Target, the putative DNA-binding transcriptional regulator YafY: MNRIDRLYALVEELRAAGPRGRTARQLAGHFEVSVRTVERDLSALGQAGVPLTTKQGRTGGYMLDRSMSLPPLNFTPREAAAVAVALSRSNHVLFTRDARSALQKIMSAMPERALEEARTAAAKVRLLVQPVPDPDTEIAETIWRAVHDNHVLRIGYLDVGGIQTEREIEPQHIVVGPNGSYLTAWCHLRQDDRVFRMDRISRAERVPSLPRPPRATRELKVDGHDTKLPESALRPEDLLPNTDIGVSRTPGTVSAARRSGG

Starting minibinder: PLIFEIPIAEFDIDDDDVDDFVERLRDSLQDIVEDEDPNATVDVELLDDGTLRITGDVDQQLFDIFKIYLRLFRNRFLDELAQ

This is the structural model for those sequences.
């Protein structure tokens, strides 16, 4: 096995080993080379940007740092189509750049035949949407970053008569409704919480300052009959029927035991 | 005109304070609409079954703003009663 082939095989062996990793001695035995050869190869992989981590302590070893990327994922054509349809249901410009980036990654992970099947499936769906006033794309991106990073914004705001006023705000939440998008924020001009129509924000600039801790809001109930929290879709228990029943096991442990729901 | 209804029970208001709460809510919502449209009006009515009926001569987006205040900032209306 030449060195280039061995370098690829080393990465795949460490990927298969997972968080347990491998020692240089284990790798040397597997590839039938010296320990010194493996150590040189691993050093070269590290210099080339492969995210290797070494264990400190009495056992030692090497592993891939999985915190920097996802493992390979498979998507069925129906899964890809469902994601495309879900992303298409909104006619708001918010999150468009990140959503398109995520969808592009999904499409790049699919073989061409599967991707064509996904397009065929998605083409069978039509969406009736109501046009709503949207903010400018660059303003929306500036607001999204400020909400995420807790930055103070200076905004220009238009009233119904087209008169612009200026204020500094501390963004809190983005609210996406059927008729438009809104920004909740602490308003420095008012010294109070305020709701802004995002389509009336004519300018948005980050104020050069350190990020501030979020202000505490005194909301009693957010998730209700007419309000949804997208964060709830990221909870694994909401993906399985009867998730309050039993405990699942991973390989090498006991199978899931379930609590009876009744 | 647009109509939004919410049970007054969601605010946990003492019976003795209900009329004052309704009037303060109307005034607060009217102040909010004047920031966006000085010609818009809002009214708040407590129905016999405990439903707050909020009606407004406002567009849909301004009505969305009412819902956001009532859902995300409702405690500020309660704090006014405590003072």
């Amino acid at each position: 096995m030449n060195r280039i082939d061995r370098l690829y095989a080393l990465v795949e062996e460490l990927r298969a080993a997972g968080p347990r990793g491998r020692t240089a001695r284990q790798l040397a035995g597997h590839f039938e080379v010296s320990v010194r050869t493996v150590e040189r190869d691993l050093s070269a992989l590290g210099q080339a940007g492969v995210p290797l981590t070494t264990k400190q302590g009495r056992t030692g070893g090497y592993m891939l740092d999985r915190s920097m990327s996802l493992p390979p994922l498979n998507f069925t054509p129906r899964e890809a189509a469902a994601v495309a349809v879900a992303l298409s249901r909104s006619n708001h410009v918010l999150f468009t750049r990140d959503a398109r980036s995520a969808l592009q990654k999904i499409m790049s992970a699919m073989p061409e035949r599967a991707l064509e099947e996904a397009r065929t499936a998605a083409a069978k769906v039509r969406l009736l949407v109501q046009p709503v006033p949207d903010p400018d794309t660059e303003i929306a991106e500036t607001i999204w970053r400020a909400v995420h990073d807790n930055h103070v914004l200076r905004i220009g705001y238009l009233d119904v008569g087209g008169i612009q006023t200026e204020r500094e705000i501390e963004p809190q939440h983005i609210v996406v409704g059927p008729n438009g998008s809104y920004l909740t924020a602490w308003c420095h001009l008012r010294q109070d919480d305020r709701v802004f129509r995002m389509d009336r924000i004519s300018r948005a600039e980050r104020v050069p300052s350190l990020p501030r801790p979020p202000r505490a809001t005194r909301e009693l109930k957010v998730d209700g009959h007419d309000t949804k929290l997208p964060e709830s879709a990221l909870r694994p228990e909401d993906l399985l029927p009867n998730t309050d029943i039993g405990v699942s096991r991973t390989p090498g442990t006991v199978s899931a035991a379930r609590r009876s729901g009744g | 005109p647009l109509i939004f209804e919410i049970p007054i029970a969601e605010f946990d208001i003492d019976d003795d304070d209900v009329d004052d709460f309704v009037e303060r809510l109307r005034d607060s919502l009217q102040d909010i609409v004047e920031d966006e449209d000085p010609n818009a009006t809002v009214d708040v009515e407590l129905l016999d079954d405990g439903t707050l009926r909020i009606t407004g001569d406002v567009d849909q987006q301004l009505f969305d703003i009412f819902k956001i205040y009532l859902r995300l900032f409702r405690n500020r209306f309660l704090d006014e009663l405590a003072q």

All structures and outcomes here were computed, and none was checked by experiment.

## Mutant 1: positions 59 and 65

The binder's aspartate 59 was changed to glutamate and isoleucine 65 to methionine. Asp59, in a loop, had formed a salt bridge with the target's Arg197, while Ile65, in helix 2, lay against target Tyr182, Val195 and Arg197.

The mutant ranked better than the starting design and became the reference for further changes. In a shifted pose, Glu59 also reached target Arg200, and Met65 added Phe196. Either longer side chain may have helped.

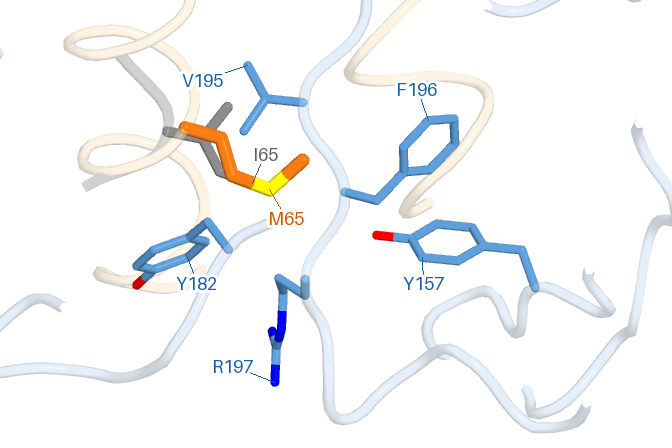
Isoleucine 65 to methionine near target Tyr182, Val195, Phe196 and Arg197, with the old side chain gray, the new orange and target residues blue. Each close-up shows one of several predicted models, with close polar atoms joined by dashes; only those that persist from model to model count as bonds in the text.

## Mutant 2: position 2

Leucine 2, in the binder's first strand and without lasting target contact, was changed to lysine.

Predicted affinity was lower. Lys2 made no stable contact either, but binder Gln61 and Arg71 lost their packing against target Tyr182 and Leu220, suggesting an indirect effect.

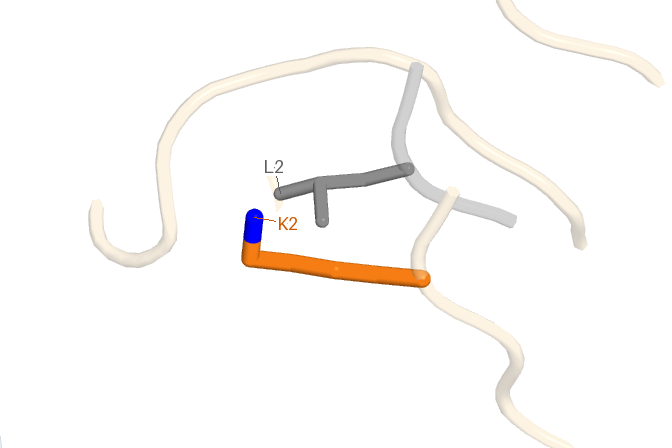
Leucine 2 to lysine, with no target residue nearby.

## Mutant 3: position 72

Leucine 72 in helix 2 was changed to asparagine. It had nestled against the target's Thr184, Asp193 and Leu220.

The change was predicted to be severely damaging, and the binder could no longer be placed reliably. A shorter, polar side chain probably could not replace leucine's hydrophobic packing.

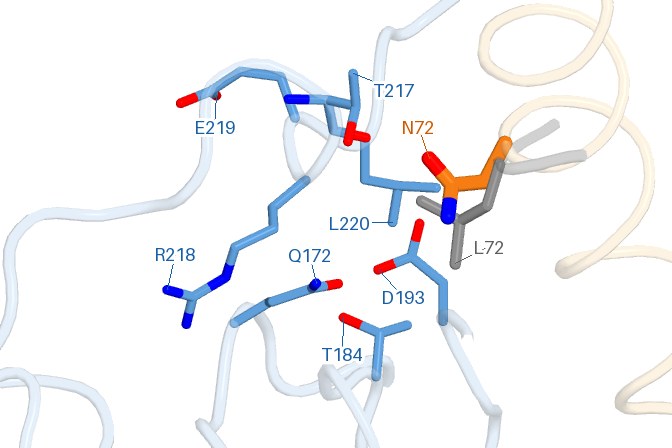
Leucine 72 to asparagine, overlaid on the reference pose near target Thr184, Asp193 and Leu220.

## Mutant 4: positions 32 and 37

Isoleucine 32 in helix 1 became valine, and aspartate 37 in the following loop became phenylalanine. They had touched the target's Arg194 and Val160, respectively.

Both were predicted to be tolerated together, and the reference stood. Each new residue kept its predecessor's partner, so an aromatic ring beside Val160 offered no evident advantage.

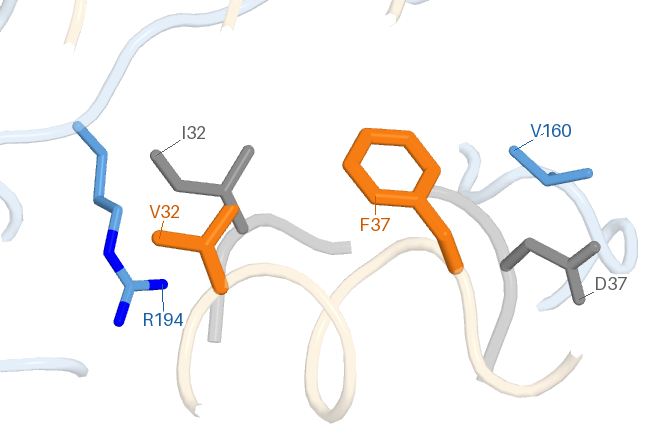
Aspartate 37 to phenylalanine and isoleucine 32 to valine, with target Val160 and Arg194.

## Mutant 5: position 11

Phenylalanine 11, a binder loop residue with no persistent target contact, was changed to leucine.

This mutant outperformed the reference in silico and replaced it. Leu11 also stayed off the interface. Binder Tyr69 gained packing against target Asp192, but other contacts disappeared, including Met65's with target Phe196, leaving the improvement unexplained.

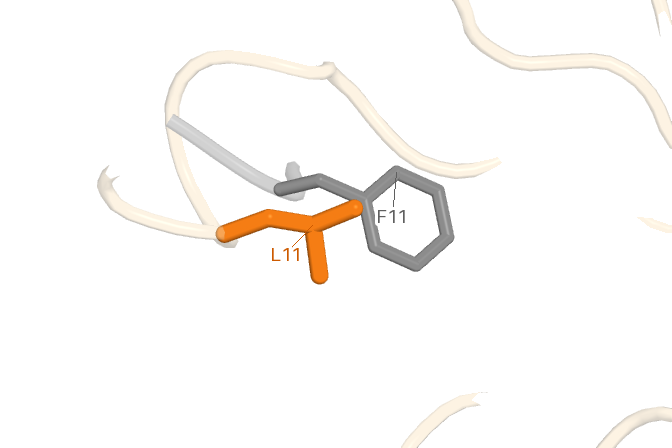
Phenylalanine 11 to leucine, with no target residue in range.

## Mutant 6: positions 59, 63 and 71

Glutamate 59 was returned to aspartate, and helix 2 received phenylalanine 63 to methionine and arginine 71 to glycine. Glu59 had paired with target Arg197 and Arg200, and Phe63 had no regular partner. Arg71 had made a salt bridge to target Asp223 and a hydrogen bond to Thr227.

The result was expected to be a stronger binder and became the reference. Asp59 kept only Arg197, Met63 stayed clear of the target, and Gly71 grazed Leu220 and Lys221. Binder Ile68, Leu72 and Asn75 gained contacts with target Val222, Leu220 and the Glu219 backbone, respectively. Removing arginine may have let that loop settle closer, although no change was tested alone.

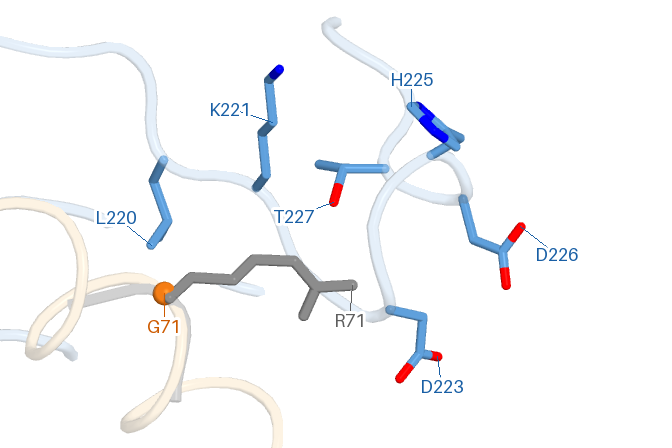
Arginine 71 to glycine beside target Leu220, Lys221, Asp223 and Thr227.

## Mutant 7: position 37

The binder's aspartate 37, resting on target Val160, was changed to asparagine.

Predicted affinity was essentially unchanged, and the reference was kept. Asn37 made the same contact, suggesting that charge mattered little here.

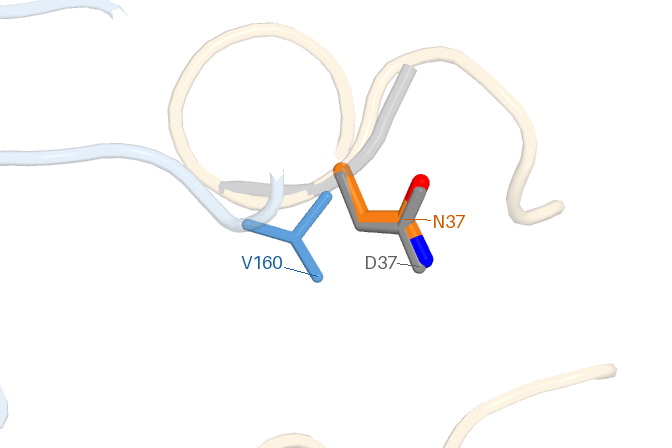
Aspartate 37 to asparagine next to target Val160.

## Mutant 8: positions 32 and 65

Isoleucine 32 was changed to tyrosine and methionine 65 to tryptophan. Ile32 had leaned on target Arg194, and Met65 on Tyr182, Val195 and Arg197.

The mutant ranked far worse. Tyr32 retained Arg194 and hydrogen-bonded to the Val195 backbone, but Trp65 touched only Val195, and binder Glu36 lost target Tyr157. One or both rings were probably too bulky.

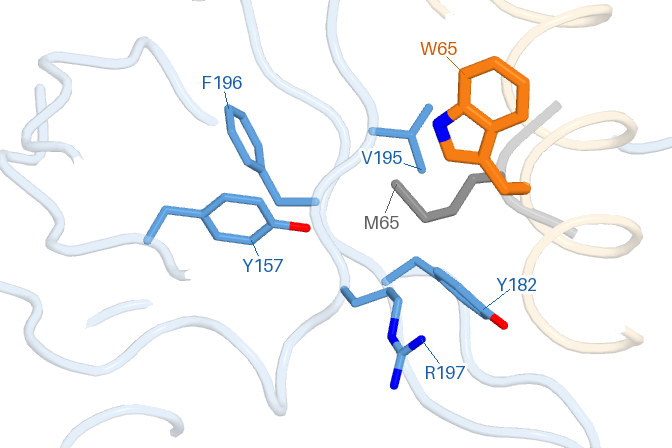
Methionine 65 to tryptophan near target Tyr182, Val195 and Arg197.

## Mutant 9: positions 32 and 72

Isoleucine 32, against target Arg194, became proline. Leucine 72, against target Thr184, Asp193 and Leu220, became phenylalanine.

Predicted affinity fell sharply. Both kept their partners, and Phe72 added Gln172 and Val195, but binder Tyr69 lost its packing on target Asp192 and Asp193. Proline may have distorted helix 1, or phenylalanine may have crowded its site.

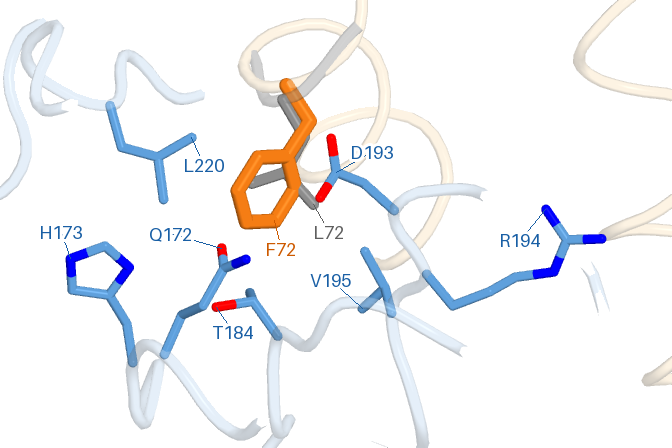
Leucine 72 to phenylalanine among target Gln172, Thr184, Asp193, Val195 and Leu220.

## Mutant 10: position 32

The only change was isoleucine 32 to arginine, at the contact with target Arg194.

A weaker binder was expected. Arg32 formed a salt bridge with target Asp192 and a hydrogen bond to the Asp193 backbone, but came close to Arg190. Binder Asp35 lost its salt bridges to target Arg167 and Arg194. Positive charge probably suited this arginine-rich patch poorly.

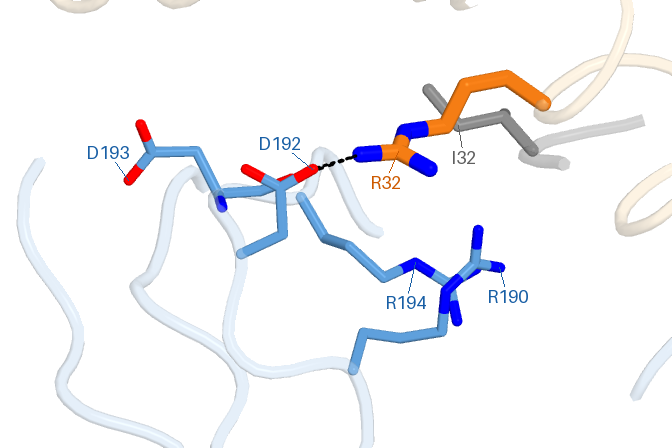
Isoleucine 32 to arginine near target Arg190, Asp192, Asp193 and Arg194.

## Mutant 11: position 38

Proline 38, a binder loop residue that just brushed target Asp159, was changed to lysine.

The mutant ranked level with the reference and was not carried forward. Lys38 found no lasting partner, consistent with a peripheral position.

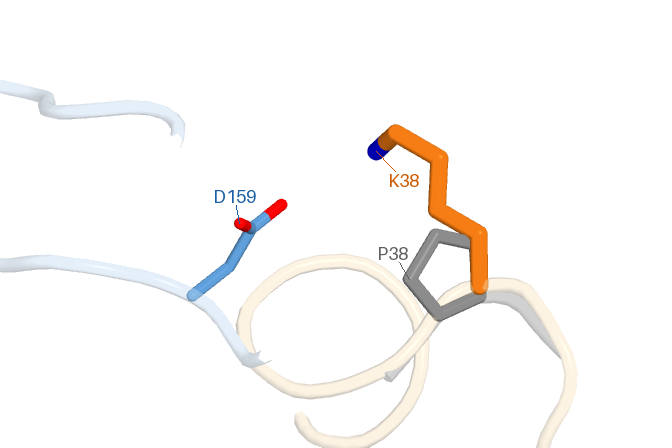
Proline 38 to lysine near target Asp159.

## Mutant 12: positions 60, 65 and 67

Helix 2 received glutamine 60 to glutamate, methionine 65 to isoleucine and lysine 67 to arginine. Gln60 had touched target Asn179, and Met65 had covered Tyr182, Val195 and Arg197. Lys67 had skimmed Val222 and Asp223.

The set was predicted to be neutral, so the reference remained. Glu60 and Ile65 kept the same partners, and Arg67 only grazed Val222. Isoleucine apparently served about as well as methionine in this setting.

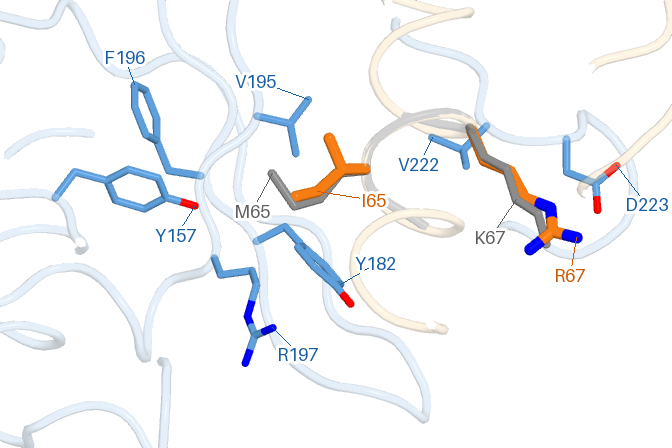
Methionine 65 to isoleucine and lysine 67 to arginine, with target Tyr182, Val195, Arg197, Val222 and Asp223.

## Mutant 13: positions 4, 36 and 64

The changes were phenylalanine 4 to proline, glutamate 36 to arginine and aspartate 64 to glutamine. Phe4, in strand 1, had touched target Asp223. Glu36, in helix 1, had formed a salt bridge with target Arg200 and hydrogen bonds with Tyr157 and the Val160 backbone. Asp64, in helix 2, had hydrogen-bonded to target Asn179 and Tyr182.

The mutant underperformed badly in silico, yielding no reliable binding geometry. Charge reversal beside Arg200 was a plausible cause, but so were a proline-disrupted strand and disturbed hydrogen bonds at position 64.

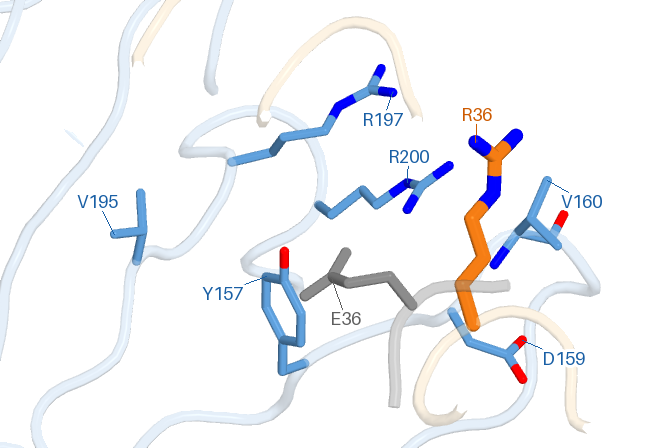
Glutamate 36 to arginine, overlaid on the reference pose near target Tyr157, Val160 and Arg200.

## Mutant 14: positions 65, 71 and 76

Methionine 65 became leucine, glycine 71 leucine, and arginine 76 methionine. Met65 had sat on target Tyr182, Val195 and Arg197, and Gly71 had lightly touched Leu220 and Lys221. Arg76, in helix 2, had formed salt bridges with target Asp192 and Asp193.

The combination was predicted to be damaging. Leu65 kept its partners, Leu71 only brushed Leu220 and Val222, and Met76 merely grazed Asp192. Binder Ile68 also lost target Val222. The missing salt bridges or renewed bulk at 71 could have been responsible.

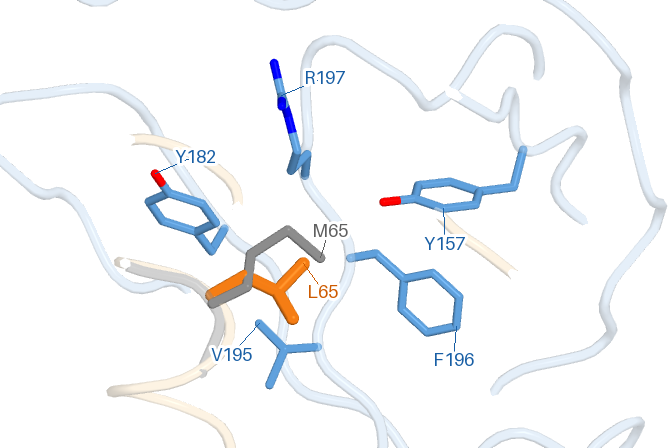
Methionine 65 to leucine near target Tyr182, Val195 and Arg197.

## Mutant 15: positions 32, 60 and 65

This mutant combined isoleucine 32 to methionine, glutamine 60 to glutamate and methionine 65 to isoleucine. Ile32 had contacted target Arg194, Gln60 had met Asn179, and Met65 had lain on Tyr182, Val195 and Arg197.

It ranked about the same and was set aside. Met32 and Ile65 preserved those contacts, while Glu60 loosened from Asn179. Both hydrophobic sites seemed to accept these similarly sized replacements.

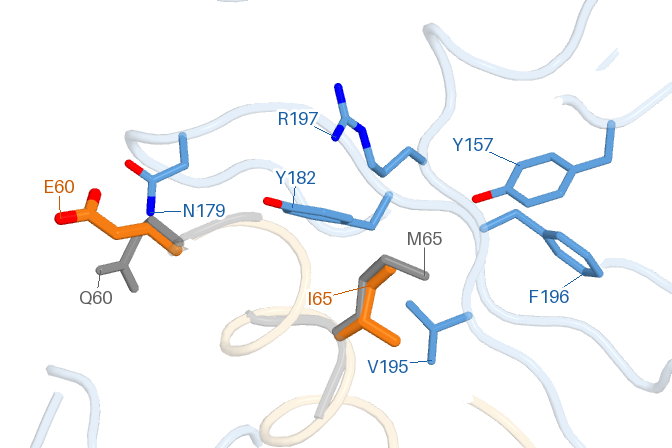
Methionine 65 to isoleucine and glutamine 60 to glutamate, with target Asn179, Tyr182, Val195 and Arg197.

## The resulting design and the target's preferences

Mutant 6 was the best design overall: PLIFEIPIAELDIDDDDVDDFVERLRDSLQDIVEDEDPNATVDVELLDDGTLRITGDVDQQLMDMFKIYLGLFRNRFLDELAQ

It differed from the start at Leu11, Met63, Met65 and Gly71, ranked far better, and had a confidently predicted interface.

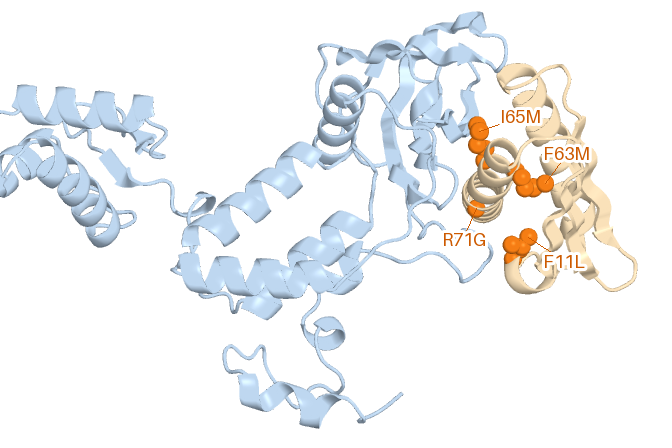
The final complex, with the target pale blue, the binder pale orange and side chains differing from the start as orange spheres.

The predictions favored a hydrophobic face on helix 2: methionine or isoleucine at 65 and isoleucine at 68 over target Tyr182 and Val195, with leucine at 72 against Thr184, Asp193 and Leu220. Glycine at 71 accompanied added contacts with the target loop around Leu220. Position 32 accepted isoleucine, valine or methionine against target Arg194.

Complementary polar groups surrounded this face. Binder Asp35 paired with target Arg167, Arg190 and Arg194, Glu36 with Arg200, Asp59 with Arg197, and Asp79 with Arg218. Binder Arg76 met target Asp192 and Asp193, while Asp64 hydrogen-bonded to Asn179 and Tyr182. None of these was changed in isolation. Binder positions 37 and 38 were permissive.

The predictions most clearly disfavored asparagine at 72, followed by arginine at 32 and lysine at 2. Large rings at 32, 65 or 72, proline at 4 or 32, and arginine at 36 appeared only in combinations, but all those mutants ranked far worse.